The target was a plasmid stabilization protein from Saganbacteria.

Target sequence: MIYFFKPSFKRLFKKLQALKRDQVLEAIEALKIVLESKKSIEGLGLKLLSNNIWEIRSSLKDRIIFTFDDEIITFVLVGNHDEVKRYLKNL

Starting nanobody, numbered sequentially along the chain: QVQLQESGGGLVQAGGSLRLSCAASGSVSSDDLMGWYRQAPGKQREFVAISGEDEIYYAGSVKGRFTISRDNAKNTVYLQMNSLEPEDTAVYYCNVRTDFRNYWGQGTQVTVSA

Predicted complex (target, then binder):
């Protein structure tokens, strides 16, 4: 697996409060475990949105959007439900 | 839409070199991923190299022999292939990955004779 972080993700991550940043890092590590060991992890909320676009939860309110195909994982967004919905609407 | 045009494939003797080019047209930014895959007859398409804005990654089988580079002003990605071996014989595909779309070229044949 090859992991990339888009500048959009980096900017959004940097704006998060410290607790939320920690939750995002924990969710990303959990995702890596799921993808590499194929073990399920409760509360991750891994969900296919469309084609190669996926979502996991970093908290009750926050989501991480990434793409996955051809063994490449690219993190694109992090934010709450409304922020993510607005970004995806502009696709 | 992104359209990709590969060039630079051909026939070369083992130990030789080739340079592949892929020009992208349409909506491509410097932070999009540009890379190369290859497919030998009877095999699955395999990863060769990919370049992001700050990161470059190679498949283990080509590391040290192949070099990816890009010219963002021309939206063009290059693959310099040195010390070519018969096992490198394949169709080489250009790949561009935007935020949510994945684009492929038609491929260029590289044939390495013993």

All structures and binding outcomes described here were predicted, and none rests on an affinity measurement.

## Step 1: D32N and N102D

Combining D32N in CDR1 with N102D in CDR3 sharply decreased predicted affinity relative to the starting design. Binder D32 had formed a salt bridge with target K6, and binder N102 a hydrogen bond with target D69. The variant could not be placed reliably, but neutralizing a partner of the lysine and setting an acid beside another acid could both have been costly.

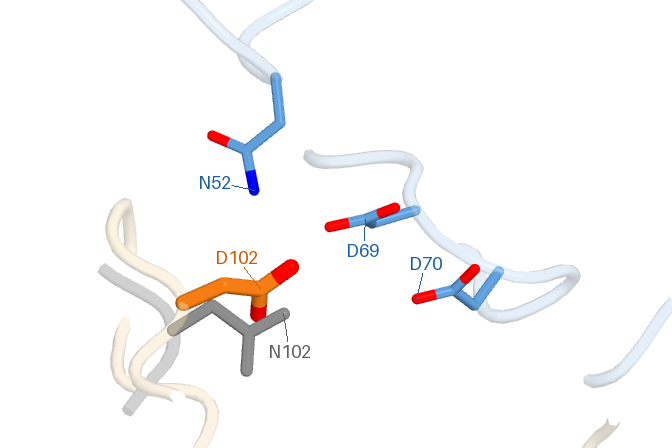
N102D is shown near target N52, D69 and D70, with the old side chain in gray, the new one in orange and target residues in blue. Here and below, any dashes link polar atoms that lie close in one sampled model; the discussion ignores those that don't recur across predictions.

## Step 2: D32T and R97P

The calculation strongly disfavored D32T together with the CDR3 change R97P. Binder R97 had formed salt bridges with target D69 and D70 and rested against target I72. No dependable pose emerged. Both changes removed complementary charges, and proline may also have distorted the backbone.

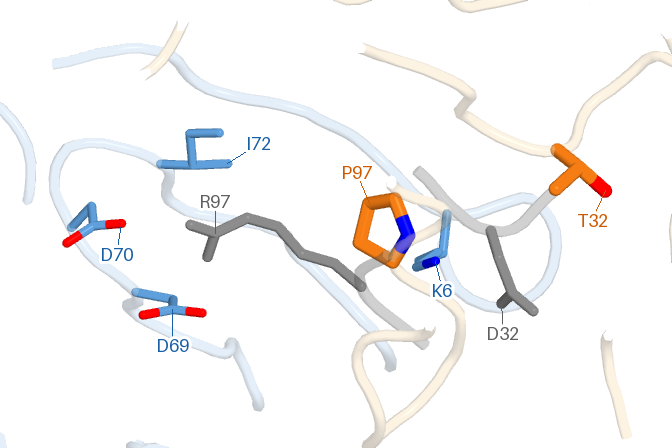
R97P and D32T are shown with target K6, D69, D70 and I72.

## Step 3: G52Q and T98L

Predicted affinity was lower with G52Q in CDR2 and T98L in CDR3. Glutamine packed against target F4, which glycine had only grazed, while leucine lost the threonine's faint contact with target K6. Binder F47 gained contact with target I72, but binder E55 no longer lay against F4. Glutamine may have displaced that neighbor, although neither change was tested alone.

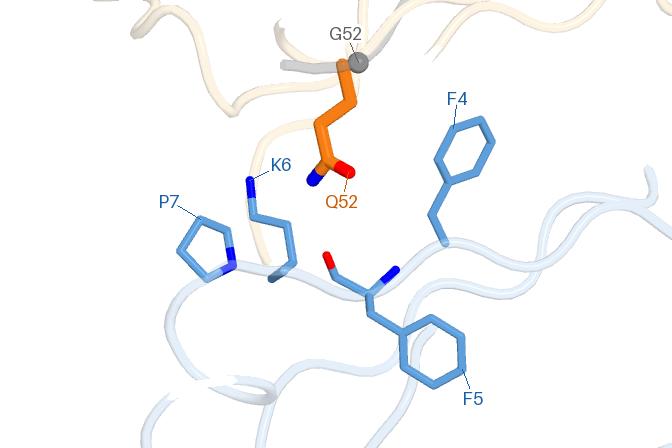
G52Q is shown beside target F4, F5, K6 and P7.

## Step 4: L33P and T98R

The CDR1 change L33P, paired with T98R, was predicted to impair binding. Binder L33 had supplied a hydrophobic contact to target F4, and the variant had no trustworthy pose. Proline would offer the ring less surface, and arginine might have been repelled by the nearby target K6.

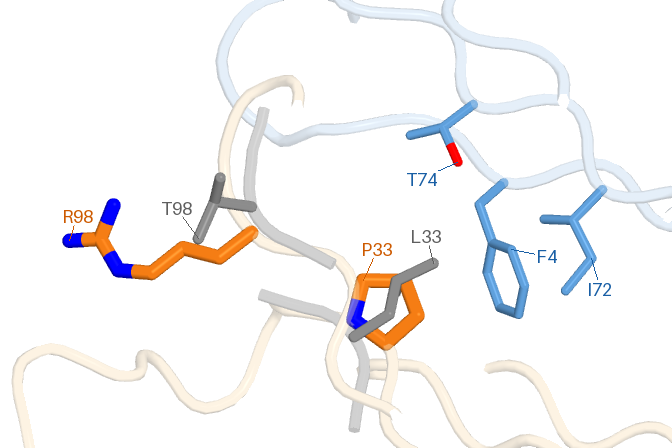
L33P and T98R are shown with target F4, I72 and T74.

## Step 5: R97V and N102V

Introducing R97V and N102V into CDR3 was predicted to be highly deleterious. The new contacts were uncertain, but valine could reproduce neither the arginine's salt bridges to target D69 and D70 nor the asparagine's hydrogen bond to D69. This acidic patch probably needed polar partners.

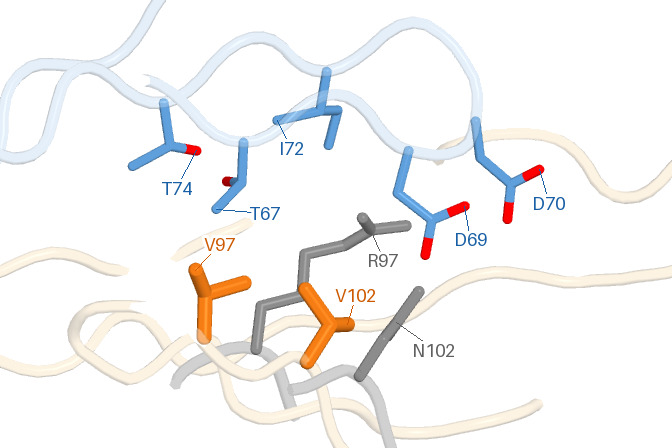
R97V and N102V are shown with target T67, D69, D70, I72 and T74.

## Step 6: G52H and E53L

With G52H and E53L in CDR2, predicted affinity increased, and this variant became the running best. Histidine lay against target F4 and K6, whereas glycine had scarcely reached F4. Leucine, like the glutamate before it, only brushed target P7. The added ring plausibly filled unused space, but the gain could not be assigned to either change alone.

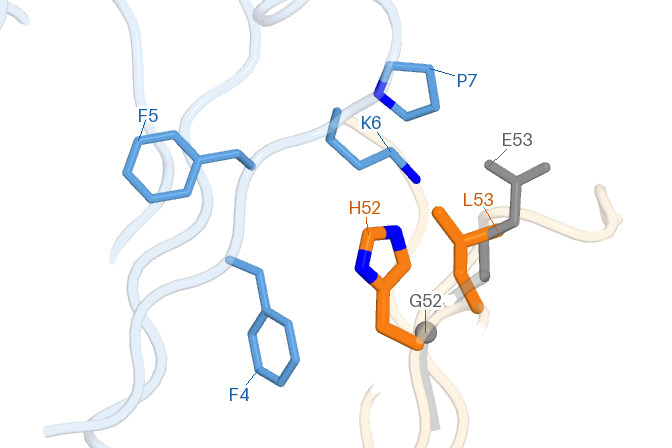
G52H and E53L are shown beside target F4, F5, K6 and P7.

## Step 7: L33P and R97K

Adding L33P and R97K left predicted affinity far below that of the new running best. There, binder L33 contacted target F4, while binder R97 formed a hydrogen bond to the backbone of target D69, paired with D70 and packed against I72. The variant gave no reliable pose. Lysine preserved the charge, so proline, already part of a disfavored pair, was the likelier cause.

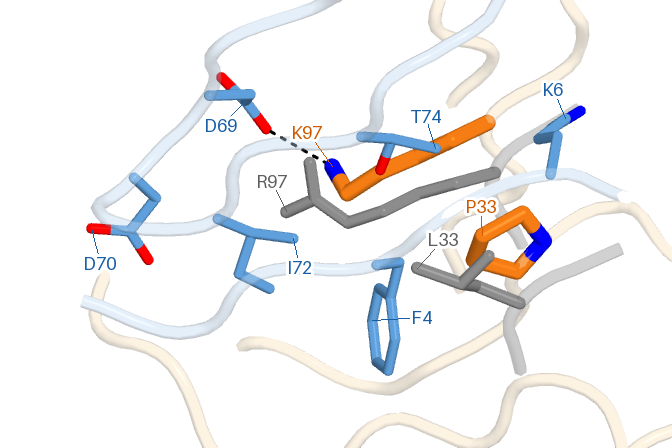
R97K and L33P are shown with target F4, K6, D69, D70, I72 and T74.

## Step 8: R101G

The single CDR3 change R101G was disfavored by the calculation. Neither residue touched the target consistently, yet the adjacent binder F100 lost its packing against target I53, I65 and V76. The effect was presumably indirect, with the flexible glycine altering the shape of the loop.

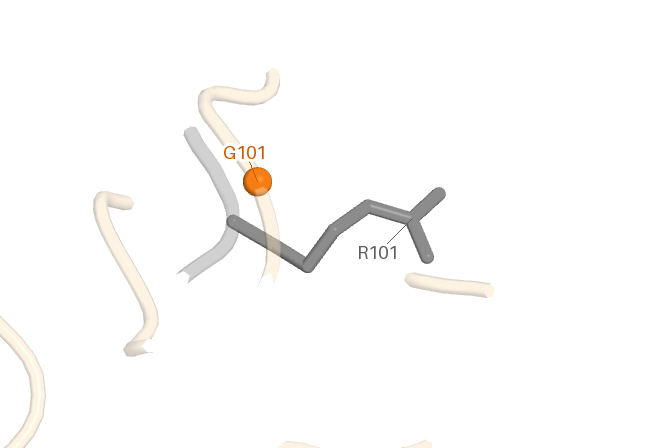
R101G is shown with no target residue close enough to be drawn.

## Step 9: L33G

On its own, L33G greatly decreased predicted affinity. The contact with target F4 disappeared, as did the salt bridge from binder D31 to target K6. Hydrogen bonds from binder R97 to the backbone of target D69 and from binder D99 to target Y87 were also lost. Leucine therefore appeared to help seat both CDR1 and CDR3.

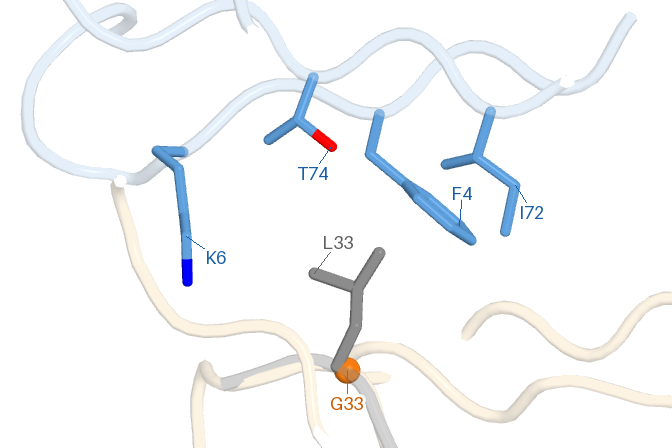
L33G is shown with target F4, K6, I72 and T74.

## Step 10: L33F

L33F was predicted to impair binding severely. Leucine had fitted against target F4, whereas the phenylalanine variant could not be positioned with confidence. Hydrophobicity alone seemed insufficient, perhaps because a larger, rigid ring did not fit the space.

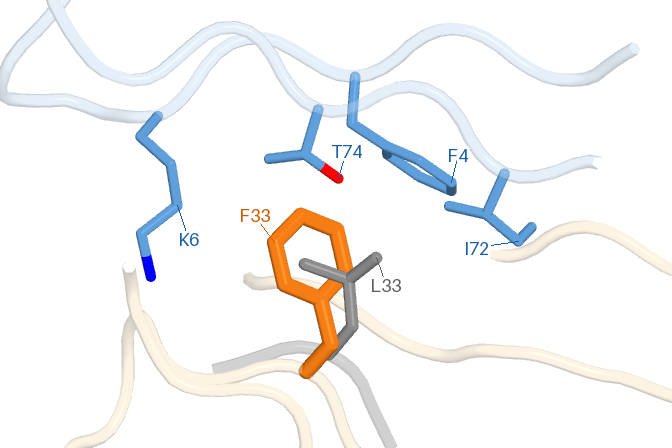
L33F is shown with target F4, K6, I72 and T74.

## Step 11: S29L and R97K

S29L in CDR1, combined with R97K, was predicted to be about neutral and was not carried forward. Binder position 29 made no lasting contact in either form. Lysine kept the salt bridge to target D70 and the packing against I72, but touched D69 without the backbone hydrogen bond. Binder N102 gained packing against D69, while binder D99 lost its bond to target Y87 and binder F100 lost contact with target I65 and Y87. This apparent tolerance of lysine further implicated proline in step 7.

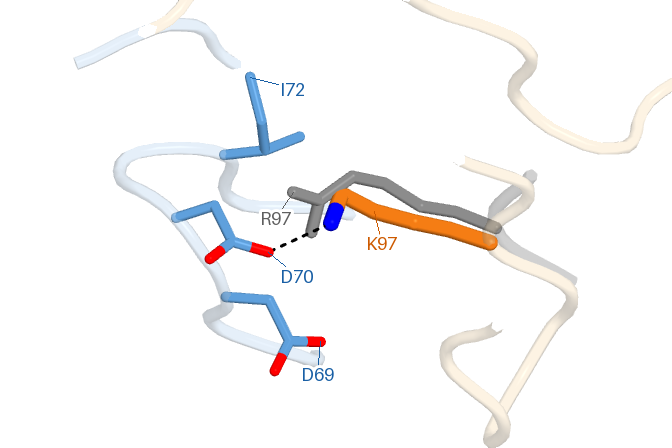
R97K is shown with target D69, D70 and I72.

## Step 12: F100A

The CDR3 change F100A was favored by the calculation and joined G52H and E53L in the running best. Phenylalanine had packed against target I53, I65, T67, V76, Y87 and L91, whereas alanine only skimmed target N51, N52, I53 and L91. Binder W104 also lost contact with target D70. The contacts did not explain the gain, though a smaller side chain may have let the loop settle with less strain. The result also suggested that lost F100 packing was not in itself the problem in step 8.

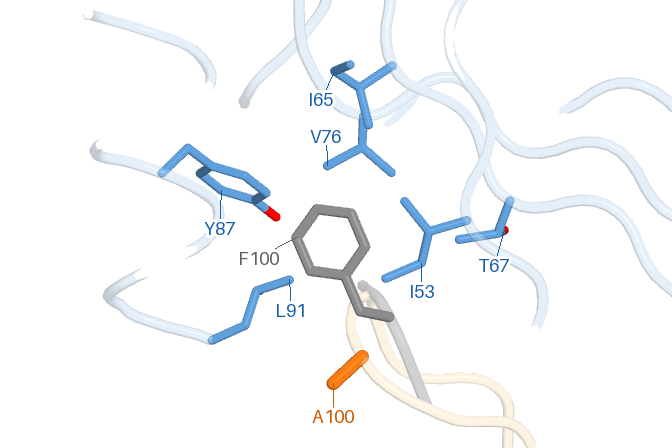
F100A is shown with target I53, I65, T67, V76, Y87 and L91.

## Step 13: D31E and D99N

D31E in CDR1 and D99N in CDR3 together lowered predicted affinity. Both aspartates had formed salt bridges with target K6. Glutamate kept the backbone hydrogen bond to K6 and the packing against target P7, but lost the salt bridge despite its charge. Asparagine still contacted target V76, but offered K6 only a hydrogen bond and lost the one to target Y87. Weaker charge pairing around the lysine was a likely cause.

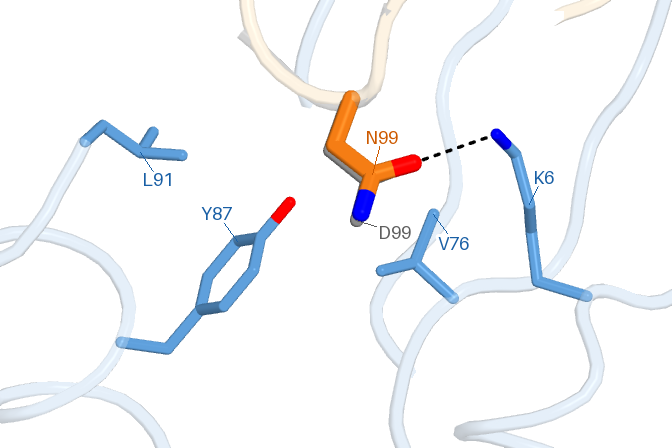
D99N is shown with target K6, V76, Y87 and L91.

## Step 14: D31Y

Predicted affinity was much lower with D31Y. Tyrosine retained the backbone hydrogen bond to target K6 and the contact with target P7, but could not form the salt bridge. Because the glutamate variant had also lost that bridge at a smaller overall cost, the absent charge or added bulk probably mattered too.

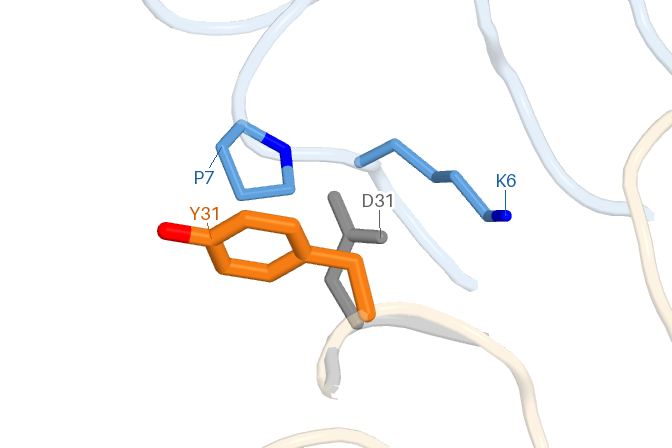
D31Y is shown beside target K6 and P7.

## Step 15: D32S

The calculation disfavored D32S. Aspartate had formed a salt bridge with target K6, which the shorter, neutral serine hardly reached. Unlike steps 1 and 2, this step isolated the position, and it supported a contribution from the acid itself.

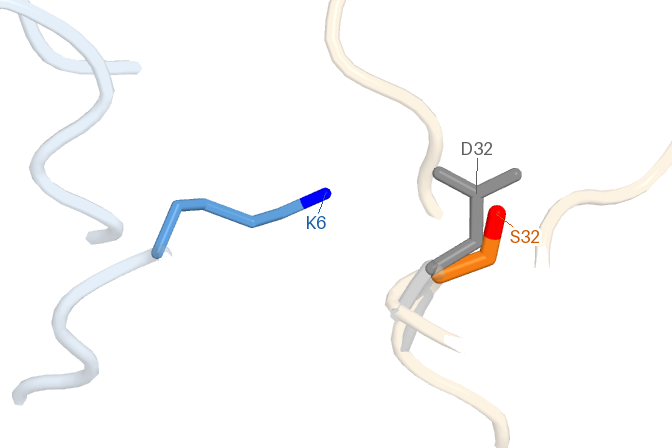
D32S is shown beside target K6.

## Step 16: I50W and R97N

I50W in CDR2, together with R97N, was predicted to be strongly deleterious. Binder I50 had packed against target F4 and I72, while binder R97 had engaged target D69, D70 and I72. No credible pose was obtained. Tryptophan may have crowded the hydrophobic contact, and asparagine lacked the charge to pair with D70.

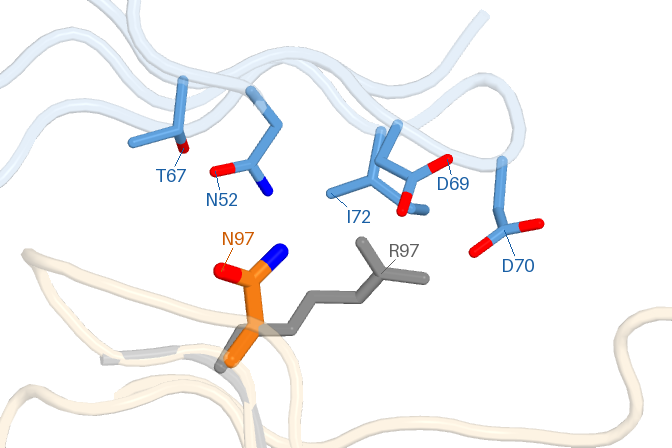
R97N is shown near target N52, T67, D69, D70 and I72, with the variant laid onto the earlier design's pose.

## Step 17: H52V

The CDR2 change H52V caused a large decrease in predicted affinity. Histidine had rested against target F4, and the valine variant's placement was uncertain. A short, β-branched side chain may have suited this site poorly, offering neither the reach of histidine nor the backbone freedom of the original glycine.

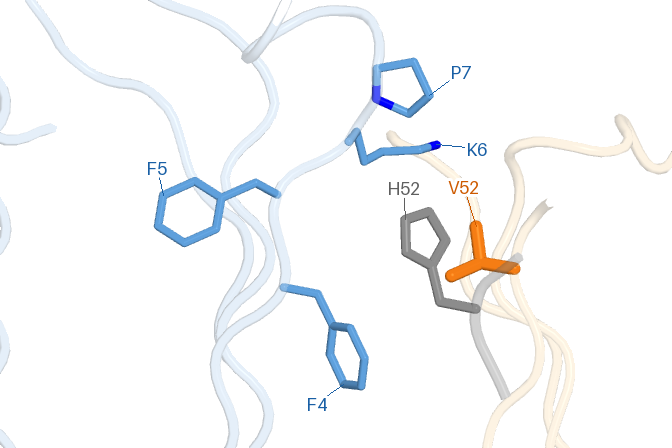
H52V is shown beside target F4, F5, K6 and P7.

## The resulting design

The best design overall carried G52H, E53L and F100A. Its predicted affinity was far higher than that of the starting nanobody, and its interface was modelled with moderate confidence.

Final sequence: QVQLQESGGGLVQAGGSLRLSCAASGSVSSDDLMGWYRQAPGKQREFVAISHLDEIYYAGSVKGRFTISRDNAKNTVYLQMNSLEPEDTAVYYCNVRTDARNYWGQGTQVTVSA

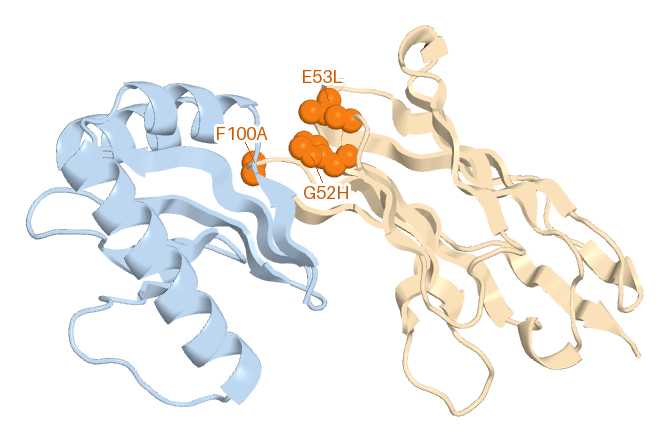
The final complex is shown with the target in pale blue, the binder in pale orange and the side chains that differ from the start as orange spheres.

The predictions favored a binder that matched the target's charges. Target K6 was best met by aspartates at binder positions 31, 32 and 99. Target D69 and D70 called for a positive residue at binder position 97, either arginine or apparently lysine, with a neutral hydrogen-bonding residue such as asparagine at 102. Binder framework residues Y37 and R45 also contacted D70 but were never varied.

Around target F4, the calculation favored a close hydrophobic fit, with leucine at binder position 33, isoleucine at 50 and histidine at 52, accompanied by leucine at 53, which packed against target P7 in the final model. Binder F47 and Y57, also unvaried, covered target I2. In CDR3, alanine was preferred to phenylalanine at position 100 despite its sparser contacts. The predictions argued against neutralizing the charged partners, against glycine, proline or phenylalanine at binder position 33, and against valine at 52 or glycine at 101.